An arginine projecting from a β-strand marks the centre of the binding site on the iron-only hydrogenase system regulator from Clostridia. A 75-residue minibinder is modelled with one of its own strands paired alongside that strand, and with its first helix lying across the arginine and the neighbouring target helix.

The target sequence, which may be one domain of the protein, is: MEHLTIMGLRLDHRKDIAPKVQEVLTRYGDRILCRMGLPDPAKEDGIITLYMNTSVQETEEFSRELTAIDGVSVSHMRI

The starting binder is: MIRELKITREQVQEVASLAEEVFFNDPHADGLYYVTDYNENGELVVVLASLEDNPSEEAIAVIEEAVEVVEELLQ

In silico complex, binder last:
């Protein structure tokens, strides 16, 4: 089994950015093995957790696309 | 409370987006989550659930709304 990437996305002001985030996630959909979403109503935020089958380079490109969206923070780790 | 719906691989991201839209836009969604994954029978599903054993009536209604929206997509 190849290594997996675990990625966490925090979405600030999620109502305004959700379509942009969804567009990116759809383009990488064949690399996303598991997707979990957890709202944080107290902070008007949401967290998306992804388990992905991506190389180091793919992970960096994906992360950069997401971070380019205002209000999206990304953290990831390879396992 | 856990609701589970069978989905296809092609539907995963759209289903997740619909569930997310319901959960992330409702103030009563604290403690709710969705996950797309394979269940114990190897079936691809979306799970719509609460982290709490006894969610409020309002939280239950949010889950039911998400189920309804996803079911409309699934036909």
């Amino acid at each position: 089994m190849e290594h997996l990437t675990i990625m966490g996305l925090r979405l600030d002001h999620r109502k305004d950015i959700a379509p942009k985030v969804q567009e990116v996630l759809t383009r990488y959909g064949d690399r996303i093995l598991c997707r979990m979403g957890l709202p944080d109503p107290a902070k008007e935020d949401g967290i998306i957790t992804l388990y992905m089958n991506t190389s180091v380079q793919e992970t960096e490109e994906f992360s950069r696309e997401l971070t380019a969206i205002d209000g999206v923070s990304v953290s990831h780790m390879r396992i | 409370m856990i609701r589970e719906l069978k989905i296809t691989r092609e539907q995963v991201q759209e289903v997740a987006s619909l569930a997310e839209e319901v959960f992330f836009n409702d103030p009563h969604a604290d403690g709710l989550y969705y996950v797309t994954d394979y269940n114990e029978n190897g079936e691809l599903v979306v799970v719509l659930a609460s982290l709490e054993d006894n969610p409020s009536e309002e939280a239950i209604a949010v889950i039911e709304e998400a189920v309804e929206v996803v079911e409309e997509l699934l036909q």

All structures and effects here are computed rather than measured, each outcome coming from a comparison of predicted interfaces. Every design makes one edit to the reference, meaning the best binder so far, which at first is the starting sequence.

## Design 1: Q13V

With Q13V, the binder likely ranks below the reference. Gln13, on the binder's first helix, hydrogen-bonds to the target's Arg35, rests against Thr26 and Gly29, and makes a backbone hydrogen bond to Gln22. The valine design has no reliably modelled pose, but a short, branched side chain cannot replace the amide's hydrogen bond, which may explain the loss.

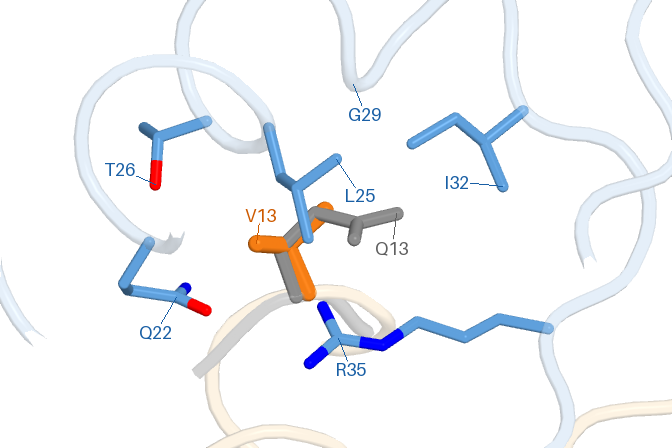
Q13V, with the old side chain in gray, the new one in orange and target residues, including Gln22, Thr26 and Arg35, in blue. Dashes in these pictures mark polar contacts in a single prediction; only those that persist from model to model count as bonds in the text.

## Design 2: F24I

For F24I, the computed binding is essentially unaltered, and the reference keeps phenylalanine. Phe24, late in the first helix, lies against the target's Arg14, Gly37, Leu38, Pro39, Gly46 and Ile48, with a backbone hydrogen bond to Arg14. Isoleucine meets only the target's Pro39 and Glu44. Binder Glu20 also loses contact with target Ile48, and binder Asp30 approaches the like charge of target Asp40. These contacts do not explain the tie, though retaining a hydrophobic side chain may help.

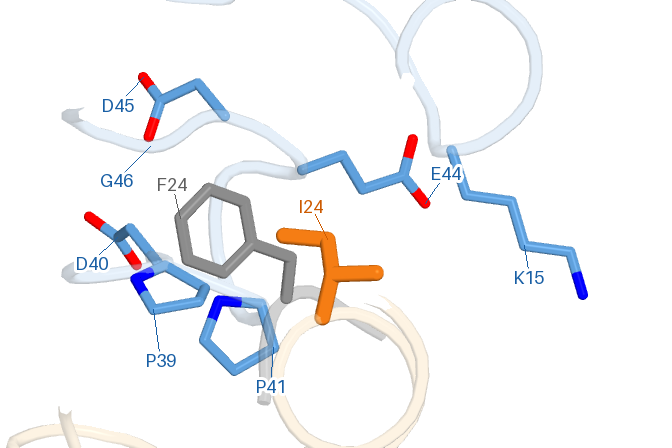
F24I beside the target's Pro39, Glu44 and Gly46.

## Design 3: A16Q

If A16Q is made, binding is likely to be far poorer. The methyl group of Ala16, on the binder's first helix, sits directly against the target's Arg35. No dependable pose emerges with glutamine, and a plausible inference is that the longer side chain crowds the arginine.

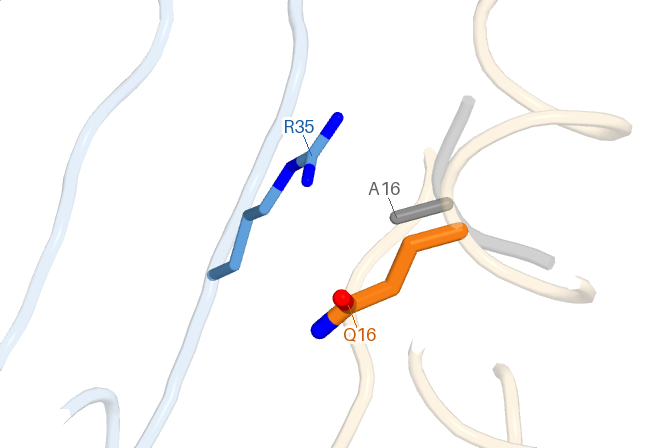
A16Q next to the target's Arg35.

## Design 4: F24Q

The predicted verdict on F24Q is a large loss. Glutamine puts a polar amide where the binder's ring lies among the target's Leu38, Pro39 and Ile48, and the resulting complex is too uncertain to describe. Since isoleucine is tolerated, nonpolar character seems to matter more here than aromaticity.

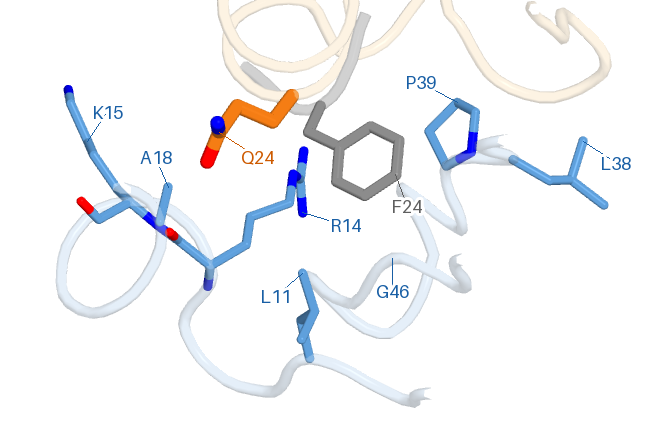
F24Q laid onto the reference pose, near the target's Arg14, Leu38 and Pro39.

## Design 5: F24R

Swapped into the reference, F24R is predicted to impair binding severely. Its contacts cannot be assigned with confidence. Arginine would bring a charge into a largely nonpolar patch bordered by the target's Arg14 and Lys15, so both the cost of shedding water and charge repulsion may count against it.

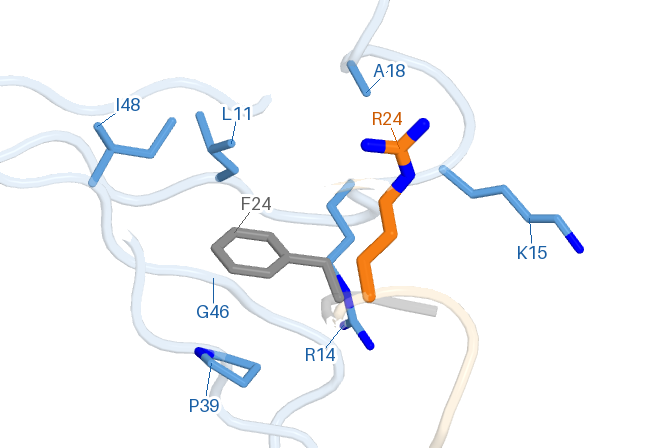
F24R superimposed on the reference pose, with the target's Arg14, Lys15 and Ile48.

## Design 6: E20V

With E20V, the binder likely ranks far below the reference. Glu20, on the binder's first helix, forms a salt bridge with the target's Arg35 and leans on Ile48. The valine design cannot be placed reliably. Valine offers nonpolar surface but has neither the reach nor the charge for that bridge, which probably underlies the decline.

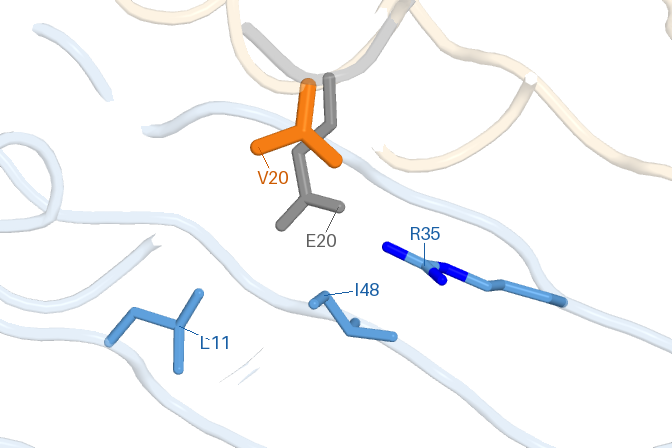
E20V laid onto the reference pose, near the target's Leu11, Arg35 and Ile48.

## Design 7: Q13F

For Q13F, the computed binding is much weaker. The edit removes the amide that bonds to the target's Arg35 and leaves the binding mode unresolved. Small and large hydrophobic replacements both fare worse, suggesting that the polar contact matters. The ring may additionally be too bulky beside the target's Thr26 and Gly29.

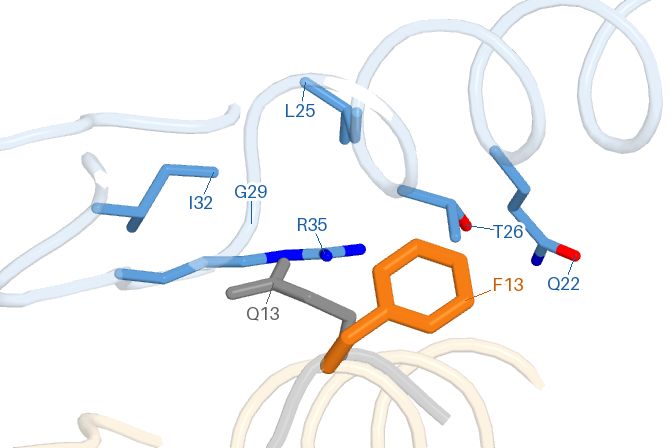
Q13F among the target's Gln22, Thr26, Gly29 and Arg35.

## Design 8: R9H

If R9H is made, binding is likely to be comparable, and the edit is not retained. Arg9, near the start of the binder's first helix, only grazes the target's Ile32, and histidine makes similarly faint contact with the target's Asp30. This peripheral position appears to contribute little with either residue.

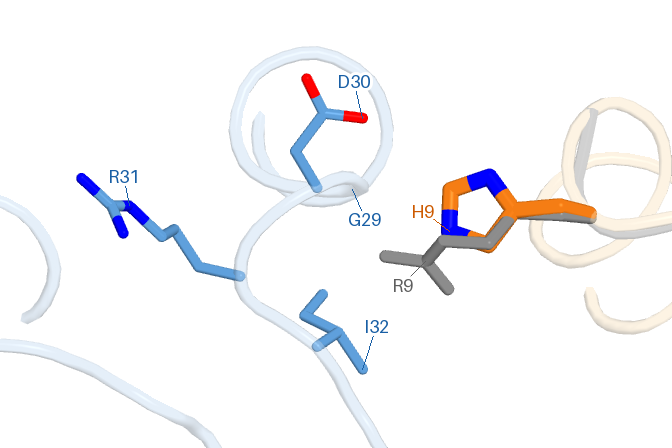
R9H near the target's Asp30, Arg31 and Ile32.

## Design 9: S17L

The predicted verdict on S17L is a loss. Ser17, midway along the binder's first helix, rests on the target's Gln22, close to Arg35. Leucine yields no trustworthy pose, but its bulky hydrocarbon side chain is presumably a poor match for these polar neighbours.

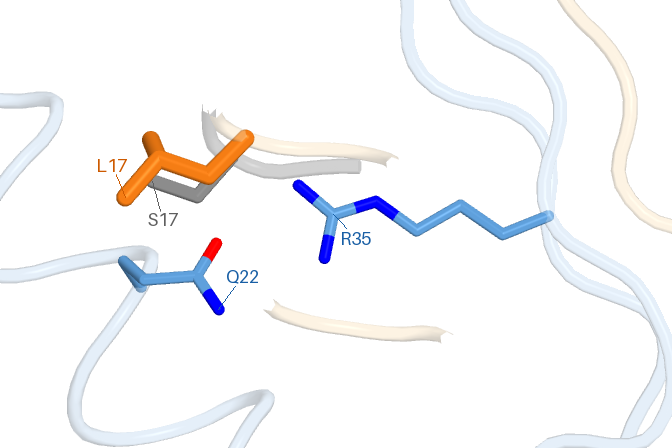
S17L beside the target's Gln22 and Arg35.

## Design 10: E20K

Introduced into the reference, E20K is expected to impair binding greatly. A positive charge replaces the salt-bridge partner of the target's Arg35, and the binder's placement becomes uncertain. Repulsion may contribute, although neutral valine also fares very badly, so loss of the carboxylate is the simplest shared explanation.

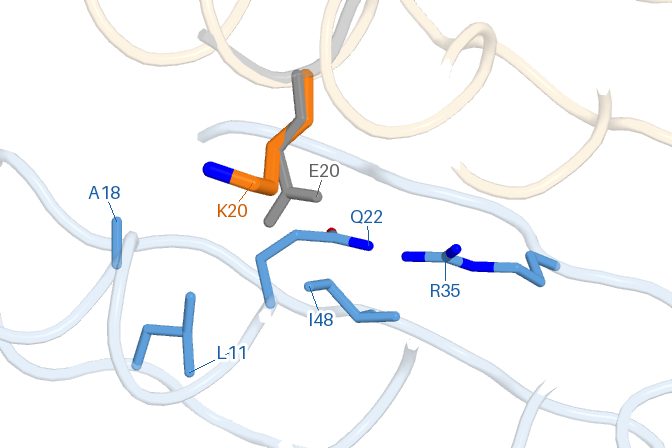
E20K with the target's Gln22, Arg35 and Ile48.

## Design 11: S17D

With S17D, the binder likely ranks far above the reference, and this design takes its place. Aspartate preserves serine's contact with the target's Gln22 and adds a salt bridge to Arg35. Binder positions 17 and 20 lie about one helical turn apart, so both carboxylates can face the same arginine. Complementary charge plausibly explains why aspartate helps where leucine, of similar shape, does harm.

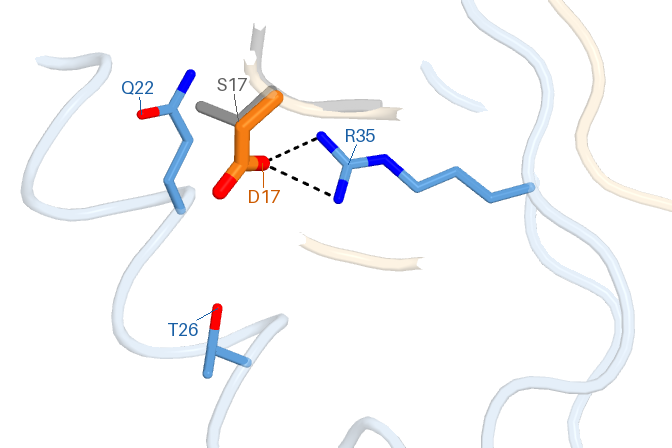
S17D beside the target's Gln22, Thr26 and Arg35.

## Design 12: E21S

For E21S, the computed binding is tighter, and the edit joins S17D in the reference. Before the edit, Glu21 on the binder's first helix forms a salt bridge with the target's Arg14 and a hydrogen bond with Gln22, whereas serine merely brushes Gln22. Meanwhile, binder Phe24 regains its backbone hydrogen bond to target Arg14, absent with S17D alone, and trades contact with target Gly37 for Ala18. The smaller residue may let the helix settle more favorably, outweighing the lost salt bridge.

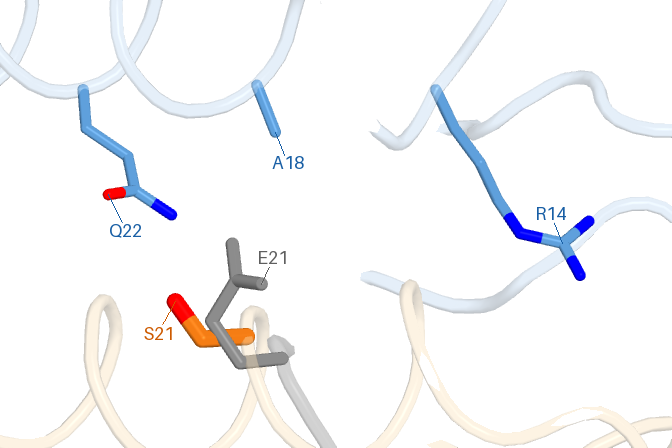
E21S near the target's Arg14, Ala18 and Gln22.

## Design 13: D53E

If D53E is made, binding is likely to be similar, and the reference stands. Position 53 lies in a binder loop where neither residue makes lasting contact with the target, so lengthening the side chain while keeping its charge has little evident consequence.

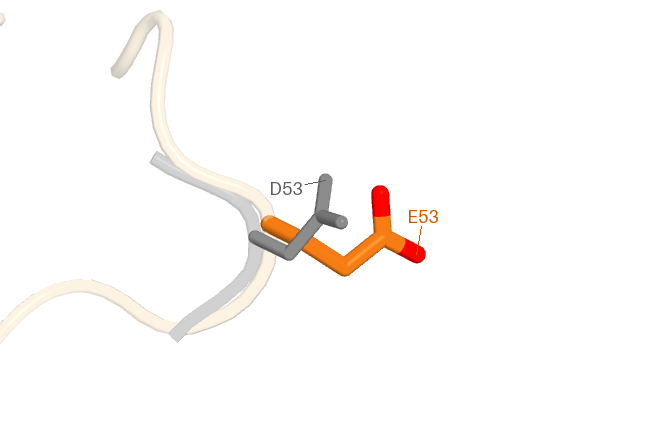
D53E, with no target residue close enough to be drawn.

## Design 14: D30A

The predicted verdict on D30A is a loss. Asp30, in the loop after the binder's first helix, lies against the target's Pro41, and alanine does the same. The contacts therefore leave the result unexplained, although aspartate might help to shape the loop.

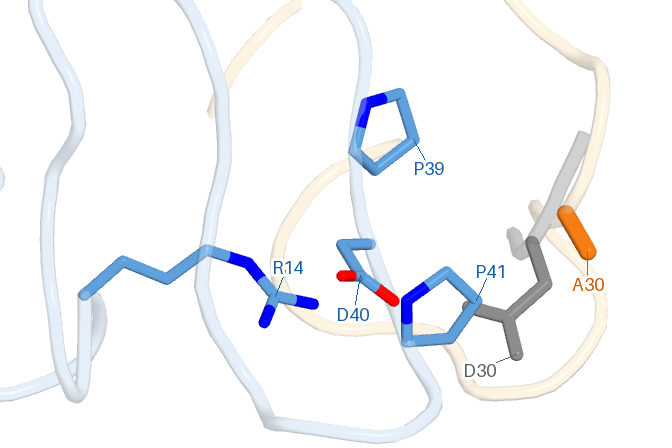
D30A near the target's Pro39, Asp40 and Pro41.

## Design 15: F24E

Swapped into the reference, F24E is predicted to weaken binding sharply. Phe24 at this stage touches the target's Arg14, Ala18, Leu38, Pro39 and Gly46. Glutamate keeps only Arg14, forming a salt bridge but losing the backbone hydrogen bond. Binder Glu20 also bridges to Arg14 and gives up its hydrogen bond to target Gln22, while binder Phe23 gains contact with target Pro39 and binder Asp30 leaves target Pro41. The new charge pairs apparently cannot replace nonpolar packing, in keeping with the glutamine and arginine designs.

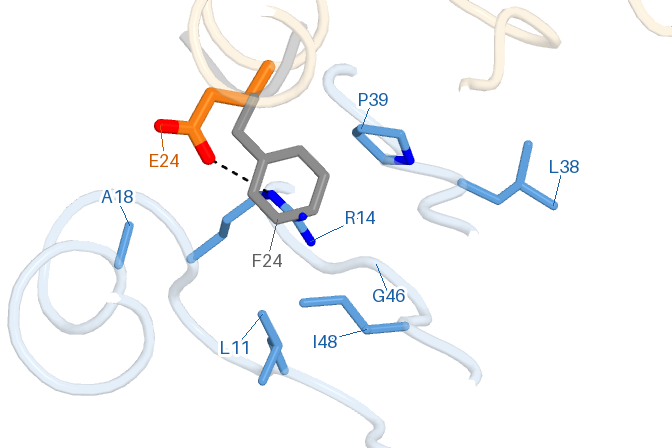
F24E among the target's Arg14, Ala18, Leu38 and Pro39.

## Design 16: V69E

With V69E, the binder likely ranks alongside the reference, which keeps valine. Position 69 is on the binder's second helix, and neither side chain consistently reaches the target. That distance probably explains why adding a charge makes so little difference.

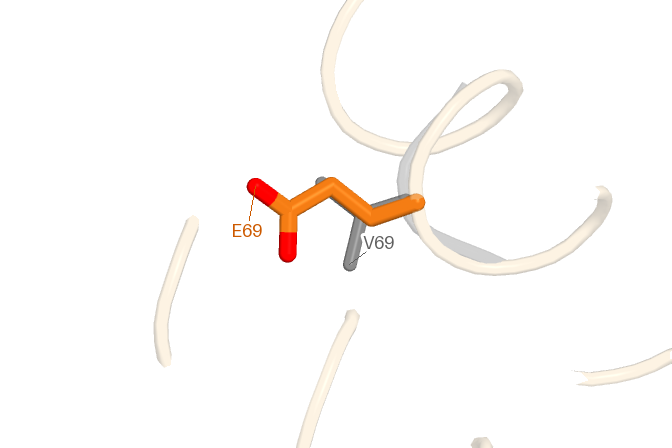
V69E, with no target residue within drawing range.

## Design 17: D37G

For D37G, the computed binding is tighter, and the edit is carried forward with S17D and E21S. Asp37, on the binder's pairing strand, rests against the target's Cys34, whereas glycine only skims Leu33. Hydrogen bonds from binder Arg9 and Thr36 to the backbones of target Ile32 and Arg35, respectively, also disappear. These losses do not account for the improvement, though glycine may relieve strain or remove an awkwardly placed charge.

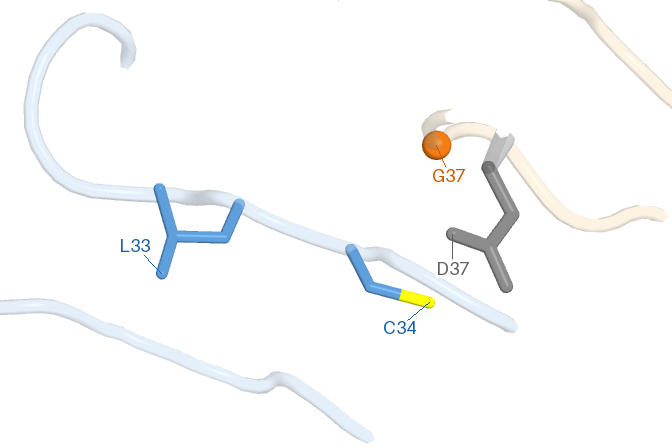
D37G beside the target's Leu33 and Cys34.

## Design 18: V69E

If V69E is made in the reference that now carries Gly37, binding is again likely to be comparable. Valine and glutamate both remain without persistent target contact, and the edit is set aside.

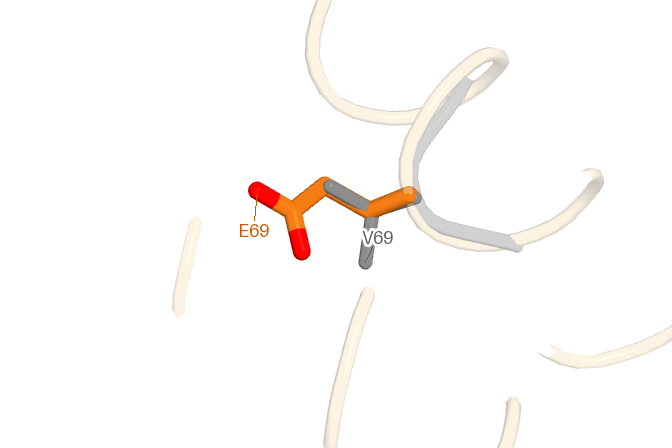
V69E, with no target residue near enough to appear.

## Design 19: D53E

The predicted verdict on D53E in this same background is neutral. As before, neither acidic residue in the binder loop engages the target steadily, and Asp53 stays.

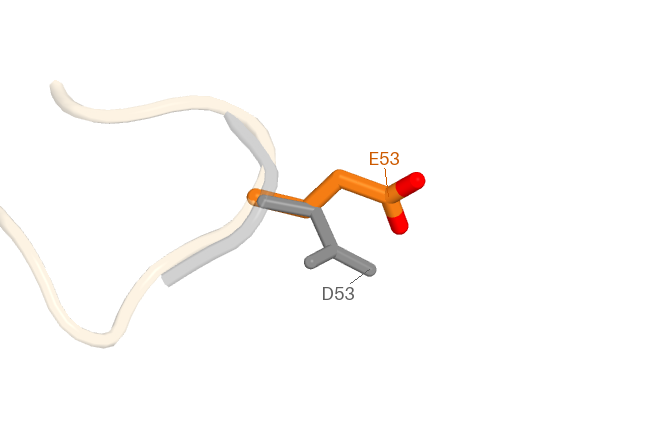
D53E, shown without target residues because none is nearby.

## The final design and the needs of the site

The best design combines S17D, E21S and D37G. It is predicted to bind far better than the starting binder, and its interface is modelled with confidence.

Its sequence is: MIRELKITREQVQEVADLAESVFFNDPHADGLYYVTGYNENGELVVVLASLEDNPSEEAIAVIEEAVEVVEELLQ

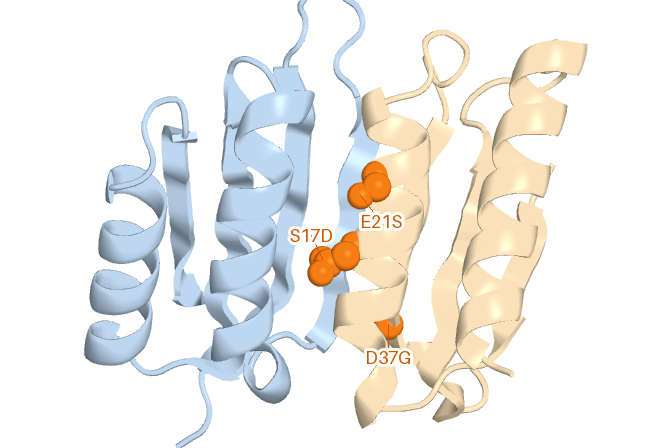
The whole final complex, with the target in pale blue, the binder in pale orange and the edits S17D, E21S and D37G as orange spheres.

The predictions favor a binder organized around the target's Arg35. On the binder's first helix, this means a hydrogen-bonding glutamine at position 13, a small alanine at 16 and carboxylates at 17 and 20. Position 24 calls for a hydrophobic side chain near the target's Pro39, with phenylalanine and isoleucine ranking similarly. Along the binder's strand, Tyr34 and Thr36 pair with the backbone of target Gly37 and Arg35, while binder Tyr33 and Val35 cover target Met36, although no edit tests these residues.

At the margins of the binder's interface, the predictions prefer serine to glutamate at 21, glycine to aspartate at 37 and aspartate to alanine at 30, and they are indifferent to the edits tried at 9, 53 and 69. They disfavor hydrophobic replacements at 13, 17 and 20, added bulk at 16, a positive charge at 20, and polar or charged side chains at 24, even one that gains a salt bridge.